# Designing a helical minibinder for a HEPN AbiU2-like protein

How can a small protein cover a surface that is both greasy and charged? On our target, a HEPN AbiU2-like domain-containing protein from Sphaerotilaceae, the helical binding site mixes hydrophobic side chains with arginines. A 74-residue binder must bury the former while leaving the latter with polar partners or water.

Target sequence: MKSPHELLKQSEDRLNVALAEYEAPPSSTLAHEFYELRLQSAIFNYDVSYDLVSLWKNDPSGFAEKVALKSIIHRLYEYDLLVRNHLVNRMLKLATDRDVSVDHEALKAARDRWMPQLKRIRSWSQLRNKAAGHYDNDVRLQVQHLRGIDRNEVTEAVQGFLSYNISLLLVLRDSGRGAAAA

Starting binder: MIDEETEKELEEMKKEDEKVIKKYIKKVKKKIKKAEEKGDEEKVKKIKEDALFIIMLIQDFEEIELNILLLLLL

Backbone model:
């Protein structure tokens, strides 16, 4: 059974490998695109793992809890934006170019299943702009936004996003397995 | 909760993927050999690139595992 520290180390090791693969001379345009996508996901996984392990280990109280949770909100918001605007589309194009069939109904089902949590993440645009992305000279607005953070809502959003990401990866894994069997 | 059953399921998925990849590589080697015998260099290149992509889709299991293990901490 892995401890929180072992999970963080696993995400760190994956990140360092992904960077090495990305920086190696690419054998093809396909290899470069795939390693770029893998590195982007590795950065997110490390960021989230670090924030969750820190939150669990330090168990901050009061307003400090809100400050710690804002980092997680920032990670979820930014990576969801990257996934929905770029990563899914880039992967689907790669699959189409290689005549690999992807189960689009499964992708839609995954999105529909987790849409409430995705909508919650997307609703955090003002919090990301005013509190998570930079230090603001108007601390009153910063406090107002941070005070509104609810730990249960953040936890549910993390659970939903990770479940959604697993679903996406499983659809892609099944696509690869299907193509391999054909 | 990270329990024995979850770890067993993840290990079984990994072993099954390894079997699928191994069998697929044998098929790819046969296809490459046939294309090489015909001197069709563009087909050899296409077969190798398609195989790389397919193997990479299957091999990204490590992210699935990390996400599952993180969920169990929550």
């Amino acid at each position: 059974m892995k401890s929180p520290h072992e999970l963080l180390k696993q995400s760190e090791d994956r990140l360092n490998v992904a960077l090495a693969e990305y920086e190696a001379p690419p054998s093809s345009t396909l290899a470069h695109e795939f390693y770029e996508l893998r590195l982007q996901s590795a950065i997110f996984n490390y960021d989230v793992s670090y924030d969750l392990v820190s939150l669990w280990k330090n168990d901050p109280s009061g307003f400090a809890e809100k400050v710690a949770l804002k980092s997680i909100i920032h990670r979820l918001y930014e990576y969801d934006l990257l996934v929905r605007n770029h990563l899914v589309n880039r992967m689907l194009k790669l699959a189409t170019d290689r005549d690999v069939s992807v189960d689009h109904e499964a992708l839609k089902a995954a999105r529909d299943r987790w849409m409430p949590q995705l909508k919650r993440i997307r609703s955090w645009s003002q919090l990301r702009n005013k509190a998570a992305g930079h230090y603001d000279n108007d601390v009153r607005l910063q406090v107002q936004h941070l005070r509104g953070i609810d730990r249960n809502e953040v936890t549910e959003a993390v659970q939903g996003f990770l479940s959604y990401n697993i679903s996406l990866l499983l659809v892609l894994r099944d696509s690869g397995r299907g193509a391999a069997a054909a | 909760m990270i329990d024995e059953e979850t770890e067993k399921e993840l290990e079984e998925m990994k072993k099954e993927d390894e079997k699928v990849i191994k069998k697929y590589i044998k098929k790819v080697k046969k296809k490459i050999k046939k294309a090489e015998e015909k001197g069709d260099e563009e087909k050899v290149k296409k077969i190798k690139e398609d195989a790389l992509f397919i193997i990479m889709l299957i091999q990204d299991f490590e992210e699935i595992e990390l996400n599952i293990l993180l969920l169990l901490l929550l």

All structures and binding effects here are computed estimates that no experiment has tested. Each mutant is built on, and compared with, the best design so far, called the template. Substituted positions always belong to the binder.

## 1. Positions 7 and 64

We begin with E to D at position 7 and I to L at position 64. E7 hydrogen-bonds to the backbone of target M1, and I64 rests on target L169 and L170.

Of the two, template and mutant, neither is predicted to be the better binder. D7 has no lasting contact, while L64 keeps both leucines and adds target I166. This patch apparently accepts either hydrophobic isomer. The template stays.

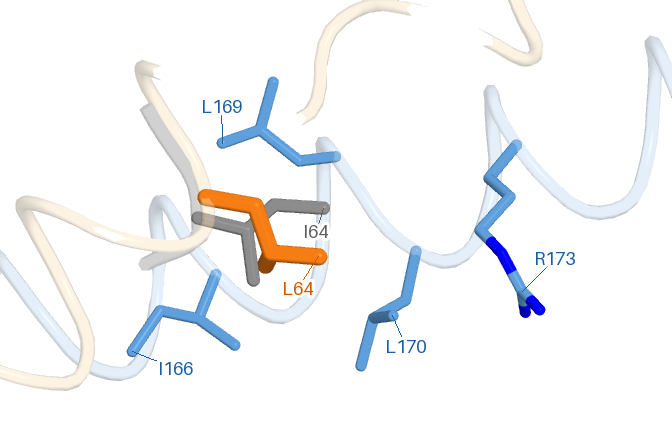
I to L at position 64 near target I166, L169 and L170, with the old side chain gray, the new one orange and target residues blue. Here and below, any dashes link polar atoms that lie close in one sampled model; only those that persist from model to model count as bonds in the text.

## 2. Positions 50, 58 and 65

This mutant has D to A at position 50, I to T at position 58 and E to D at position 65. On the target, D50 pairs with R98, I58 covers G176 and R177, and E65 hydrogen-bonds to Q10.

These substitutions seem to diminish predicted affinity, so we drop them. A50 only grazes R98 and D65 loses Q10. T58 keeps its neighbors but offers less nonpolar surface. Any of these could contribute.

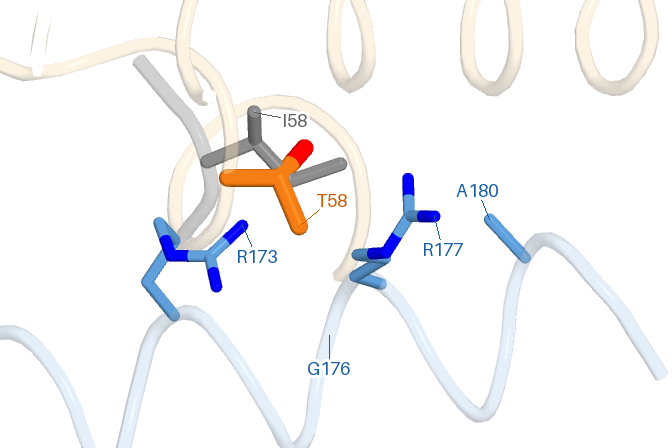
I to T at position 58, beside target G176 and R177.

## 3. Positions 50 and 69

Next come D to P at position 50, which pairs with target R98, and L to K at position 69, which touches target K2 and L7.

When binding is modeled, the mutant holds the target about as strongly as the template, which remains. P50 lies against R98, and K69 keeps L7 despite approaching the like charge of K2. The salt bridge from position 50 therefore looks dispensable here.

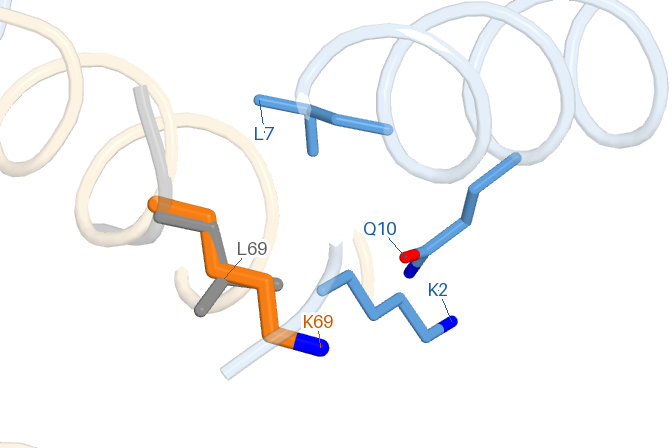
L to K at position 69, with target K2, L7 and Q10.

## 4. Positions 3 and 16

Consider D to E at position 3 and E to S at position 16. D3 scarcely reaches target M1, and E16 forms a salt bridge with target R177.

Now, with this pair, predicted binding gets better, and the mutant becomes the template. The longer E3 settles against M1, and S16 hydrogen-bonds to R177. Binder D17 already pairs with that arginine, so a second acid may be unnecessary, though we cannot credit either substitution alone.

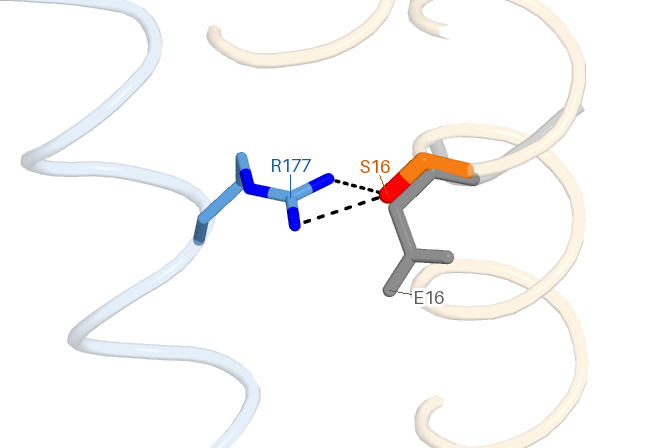
E to S at position 16, next to target R177.

## 5. Positions 65 and 72

Here we have E to Y at position 65 and L to A at position 72. E65 hydrogen-bonds to target Q10, whereas L72 has no stable partner.

The mutant is expected to bind about as well as the template, which we keep. Y65 merely brushes target K2 and Q10, and A72 makes no consistent contact. Neither original side chain appears to contribute much.

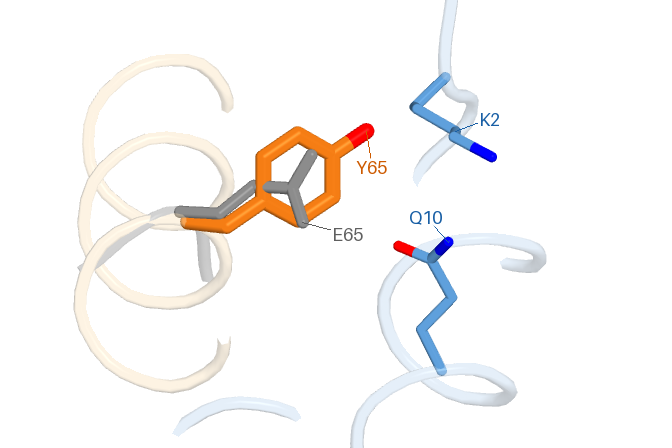
E to Y at position 65, near target K2 and Q10.

## 6. Positions 63 and 73

The substitutions are E to Q at position 63 and L to F at position 73. E63 pairs with target R14, touches L169 and hydrogen-bonds to S41, N45 and N165. L73 lies on target P4 and L7.

Predicted binding resembles that of the template, so nothing carries forward. Q63 hydrogen-bonds only to R14 and S41, while F73 additionally reaches target L52 and W56. Extra packing may offset a thinner polar network, or both effects may be small.

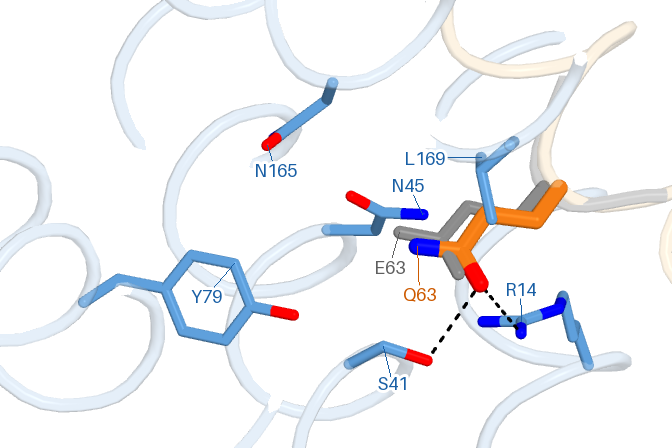
E to Q at position 63, among target R14, S41, N45 and N165.

## 7. Positions 27, 53 and 57

Take K to R at position 27, F to H at position 53 and L to Y at position 57. K27 hydrogen-bonds to the target backbone at A180 through A182. F53 nestles among target L30, M91, L94, A95, R98 and V100, and L57 touches target G176.

Of the two, the template is the better predicted binder and is retained. R27 bonds only to A180, and H53 loses M91. Y57 gains packing and hydrogen bonds to the backbone of M91 and A95. Burying polar histidine in a greasy pocket plausibly outweighs those gains, but it is not tested alone.

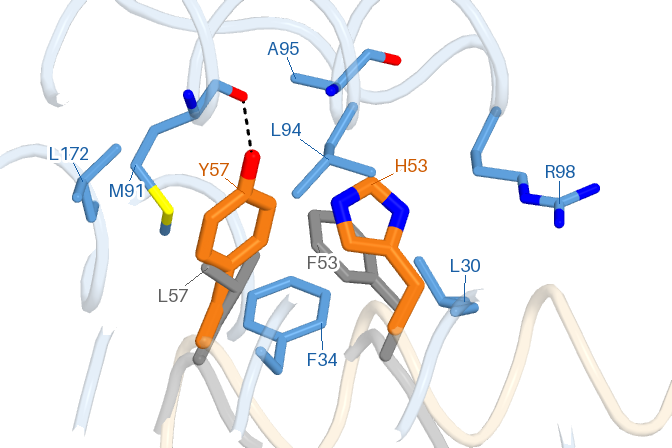
F to H at position 53 and L to Y at position 57, with target L30, F34, M91, L94 and A95.

## 8. Positions 17, 54 and 58

This mutant combines D to E at position 17, I to M at position 54 and I to L at position 58. D17 bridges target R173 and R177. The isoleucines share target G176, with I54 also on A179 and A180, and I58 on R177.

The combination seems to diminish predicted affinity sharply and is discarded. E17 and L58 keep their partners, M54 touches target V100 but not A180, and binder D60 loses its salt bridge to target R38. These modest changes do not readily explain so large a drop.

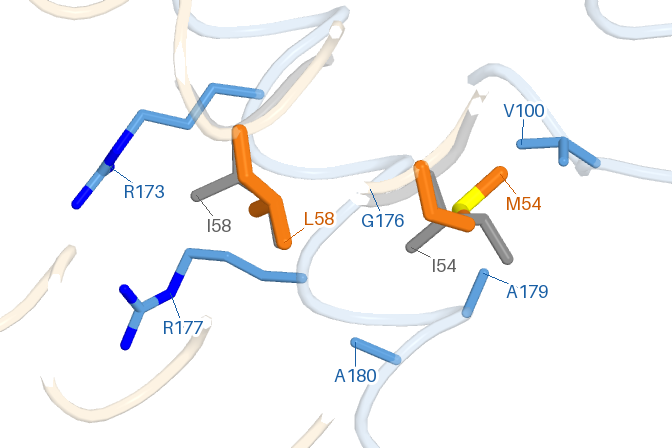
I to M at position 54 and I to L at position 58, around target G176, R177 and A179.

## 9. Positions 49, 54 and 60

We turn to E to D at position 49, I to V at position 54 and D to Q at position 60. E49 pairs with target R98, I54 covers target G176, A179 and A180, and D60 pairs with target R14 and R38.

In the modeled complex, the mutant binds more strongly and becomes our template. D49 hydrogen-bonds to target S28, V54 keeps the same neighbors, and Q60 lies against target L169 and R173. Binder L57 also gains target L172 and S175. Salt bridges are lost, so a closer fit or less buried charge may be responsible.

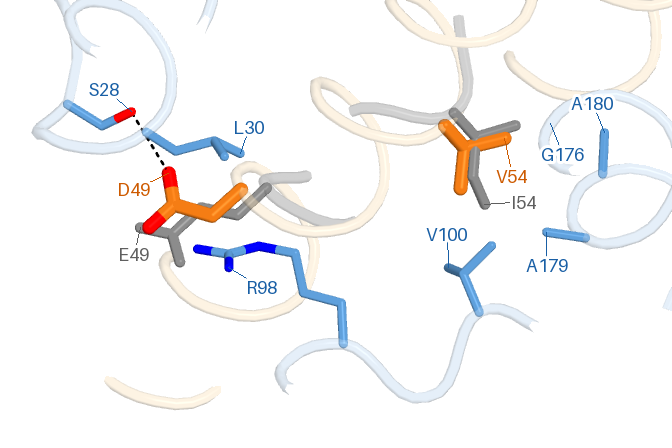
I to V at position 54 and E to D at position 49, with target S28, R98, G176, A179 and A180.

## 10. Positions 62 and 73

Here are E to A at position 62, which just grazes target R14, and L to A at position 73, which rests on target P4 and L7.

Now predicted binding gets worse, and the template stands. A73 loses both partners, A62 makes only glancing contacts, and binder E63 loses hydrogen bonds to target S41 and N45. Uncovering the hydrophobic patch is a likely cost, although removing an acid near R14 could also matter.

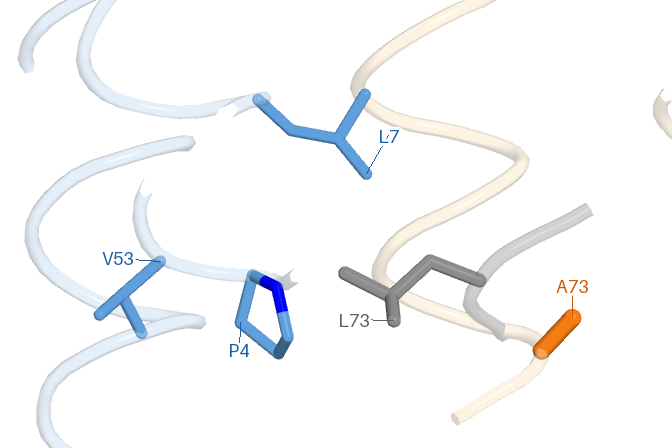
L to A at position 73, opposite target P4, L7 and V53.

## 11. Positions 17, 52 and 64

Next are D to N at position 17, L to V at position 52 and I to T at position 64. On the target, D17 pairs with R173 and R177, the binder's L52 touches A31, and I64 covers L169 and L170.

The mutant is expected to bind far less avidly than the template and is set aside. N17 keeps only a hydrogen bond to R177, V52 loses contact, and T64 exchanges L169 for I166. Lost charge pairing and a hydroxyl on a greasy surface may both hurt.

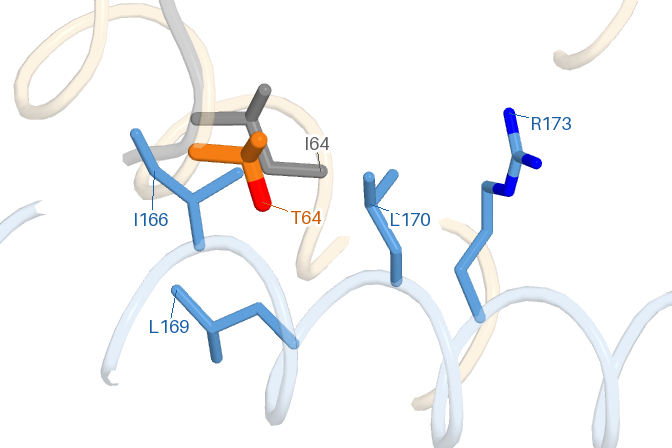
I to T at position 64, facing target I166, L169 and L170.

## 12. Positions 17 and 62

Consider D to G at position 17 and E to D at position 62. D17 bridges target R173 and R177, while E62 is at the fringe of target R14.

Predicted binding trails that of the template, which continues. D62 stays peripheral, but G17 loses both salt bridges, and binder Q60 leaves target L169 and R173. Glycine also tends to loosen helices. Position 17 is the likelier cause, though charge cannot be the whole story, since mutant 8 retains it.

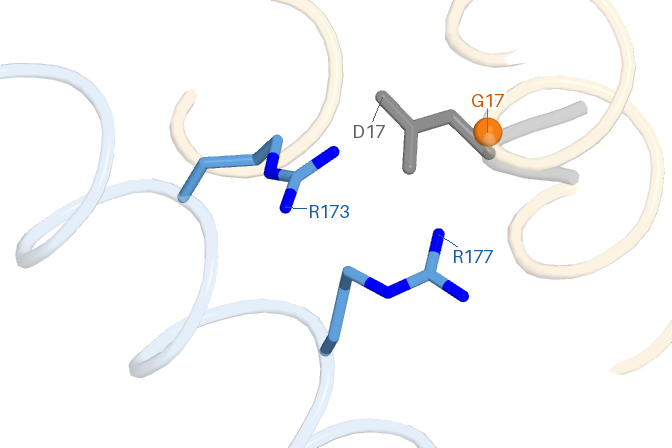
D to G at position 17, near target R173 and R177.

## 13. Positions 7, 65 and 69

This mutant has E to M at position 7, E to R at position 65 and L to I at position 69. On the target, E7 skims M1, E65 hydrogen-bonds to Q10, and L69 touches L7.

Neither mutant nor template is predicted to bind better, so the template stays. M7 has no regular partner, R65 still bonds to Q10, and I69 touches L7 and Q10. Glutamine both donates and accepts hydrogen bonds, which may explain why charge reversal is tolerated.

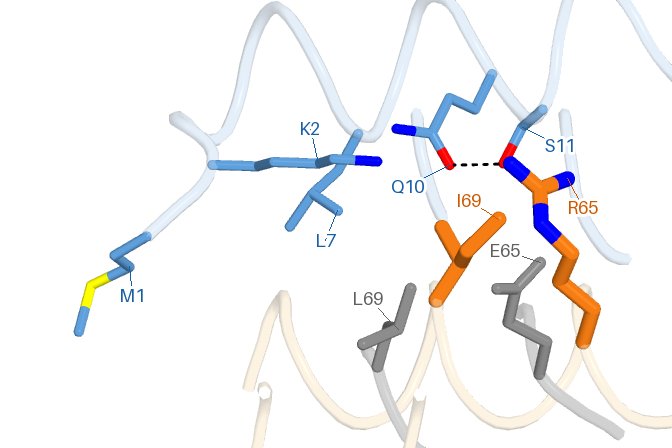
L to I at position 69 and E to R at position 65, with target L7 and Q10.

## 14. Positions 60 and 72

We now make Q to F at position 60 and L to I at position 72. Q60 contacts target L169 and R173, and in this template L72 touches target M1.

These substitutions seem to leave predicted affinity intact and are not adopted. F60 reaches target F34, M91, L169 and L172, while I72 loses contact. Binder M13 and D17 stop packing against R173, perhaps canceling any benefit from the ring.

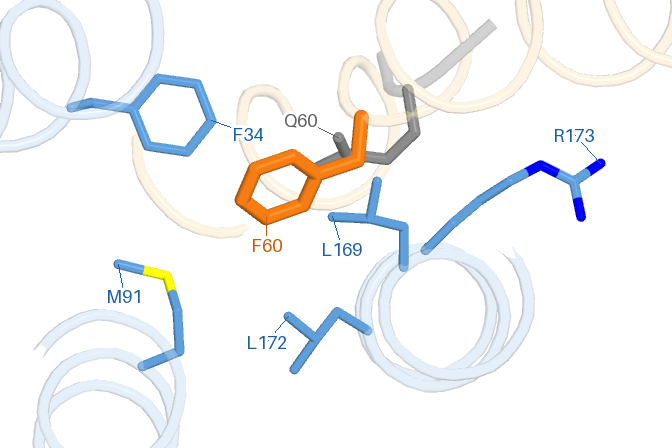
Q to F at position 60, among target F34, M91, L169 and L172.

## 15. Positions 7 and 68

Take E to L at position 7, which hardly meets target M1, and I to V at position 68, which lies on target I166.

Modeled binding is about as strong as that of the template, which we retain. L7 of the binder finds no lasting partner, and V68 still reaches I166, suggesting that the extra carbon of isoleucine is dispensable.

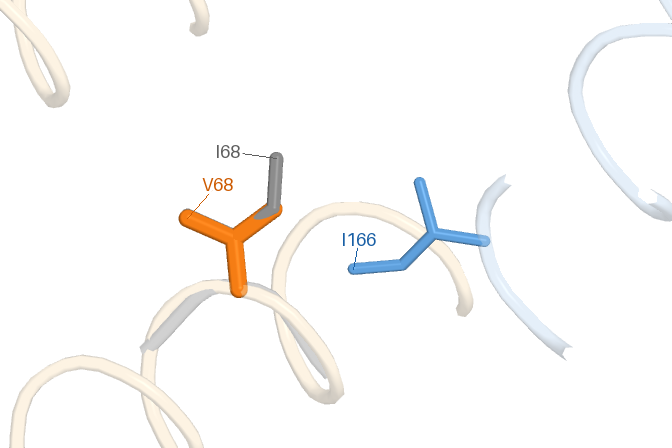
I to V at position 68, against target I166.

## 16. Positions 67 and 74

The substitutions are N to D at position 67 and L to M at position 74. N67 hydrogen-bonds to target N45 and N165 and touches I166. L74 rests on target L52, V158 and Q159.

With this pair, predicted binding stays where it was, and so does the template. D67 preserves both hydrogen bonds, and M74 adds target W56 and T155. Both replacements appear to do the original jobs, with no evident return on the extra contacts.

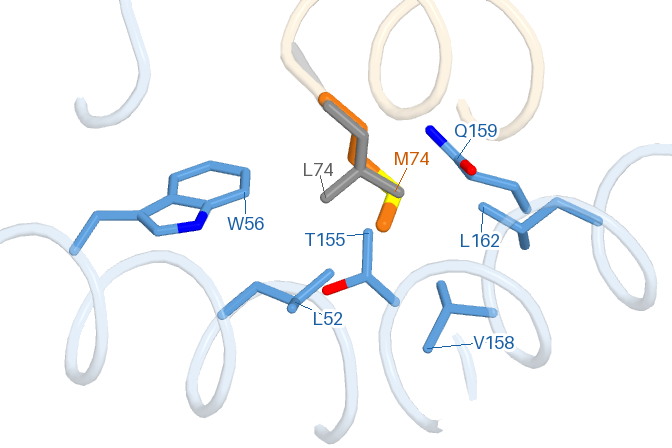
L to M at position 74, with target L52, W56, T155, V158 and Q159.

## 17. Positions 50, 65 and 66

Here we have D to P at position 50, E to K at position 65 and L to R at position 66. On the target, D50 pairs with R98, E65 bonds to Q10, and L66 fits against S11 and N45.

The mutant is expected to bind far less avidly and is rejected. The binder shifts: P50 moves onto target V100, A179 and A180, K65 loses Q10, and R66 hydrogen-bonds to S11. Mutants 3 and 13 tolerate proline at 50 and a positive charge at 65, so suspicion falls on R66, or on the combined positive charge near target R14.

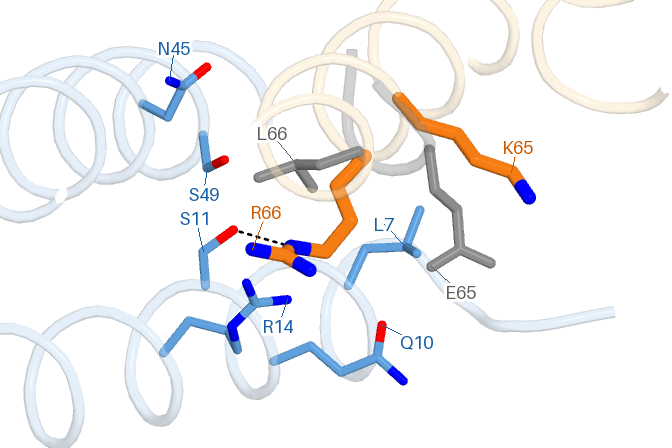
L to R at position 66 and E to K at position 65, near target Q10, S11 and R14.

## What this target asks of a binder

The best design is mutant 9, which is predicted to bind far better than the start, with a confidently modeled interface. It carries E3 and S16 from mutant 4, plus D49, V54 and Q60.

Final binder: MIEEETEKELEEMKKSDEKVIKKYIKKVKKKIKKAEEKGDEEKVKKIKDDALFVIMLIQQFEEIELNILLLLLL

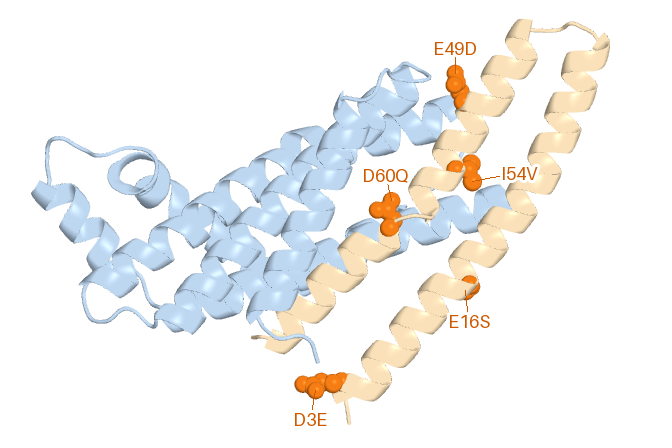
The final complex, with the target pale blue, the binder pale orange and side chains that differ from the start as orange spheres.

Because substitutions come in groups, these lessons are inferences. The predictions favor hydrophobic binder residues along the interface: F53 in the pocket around target M91 and L94, compact V54 and I58 over target G176, isoleucine or leucine at 64, leucine at 66, and a large nonpolar side chain at 73.

They also favor selective polar pairing. Binder D17 serves target R173 and R177, and every mutant replacing it fares worse. Binder E63 and N67 supply hydrogen bonds around target N45 and N165, with glutamine and aspartate, respectively, tolerated. Neutral residues suit positions 16 and 60, while 7, 65, 69 and 72 appear permissive.

The models argue against polar replacements at 53, 58 and 64, alanine at 73, and added positive charge at 66. Extra contacts or salt bridges alone do not reliably improve predicted binding.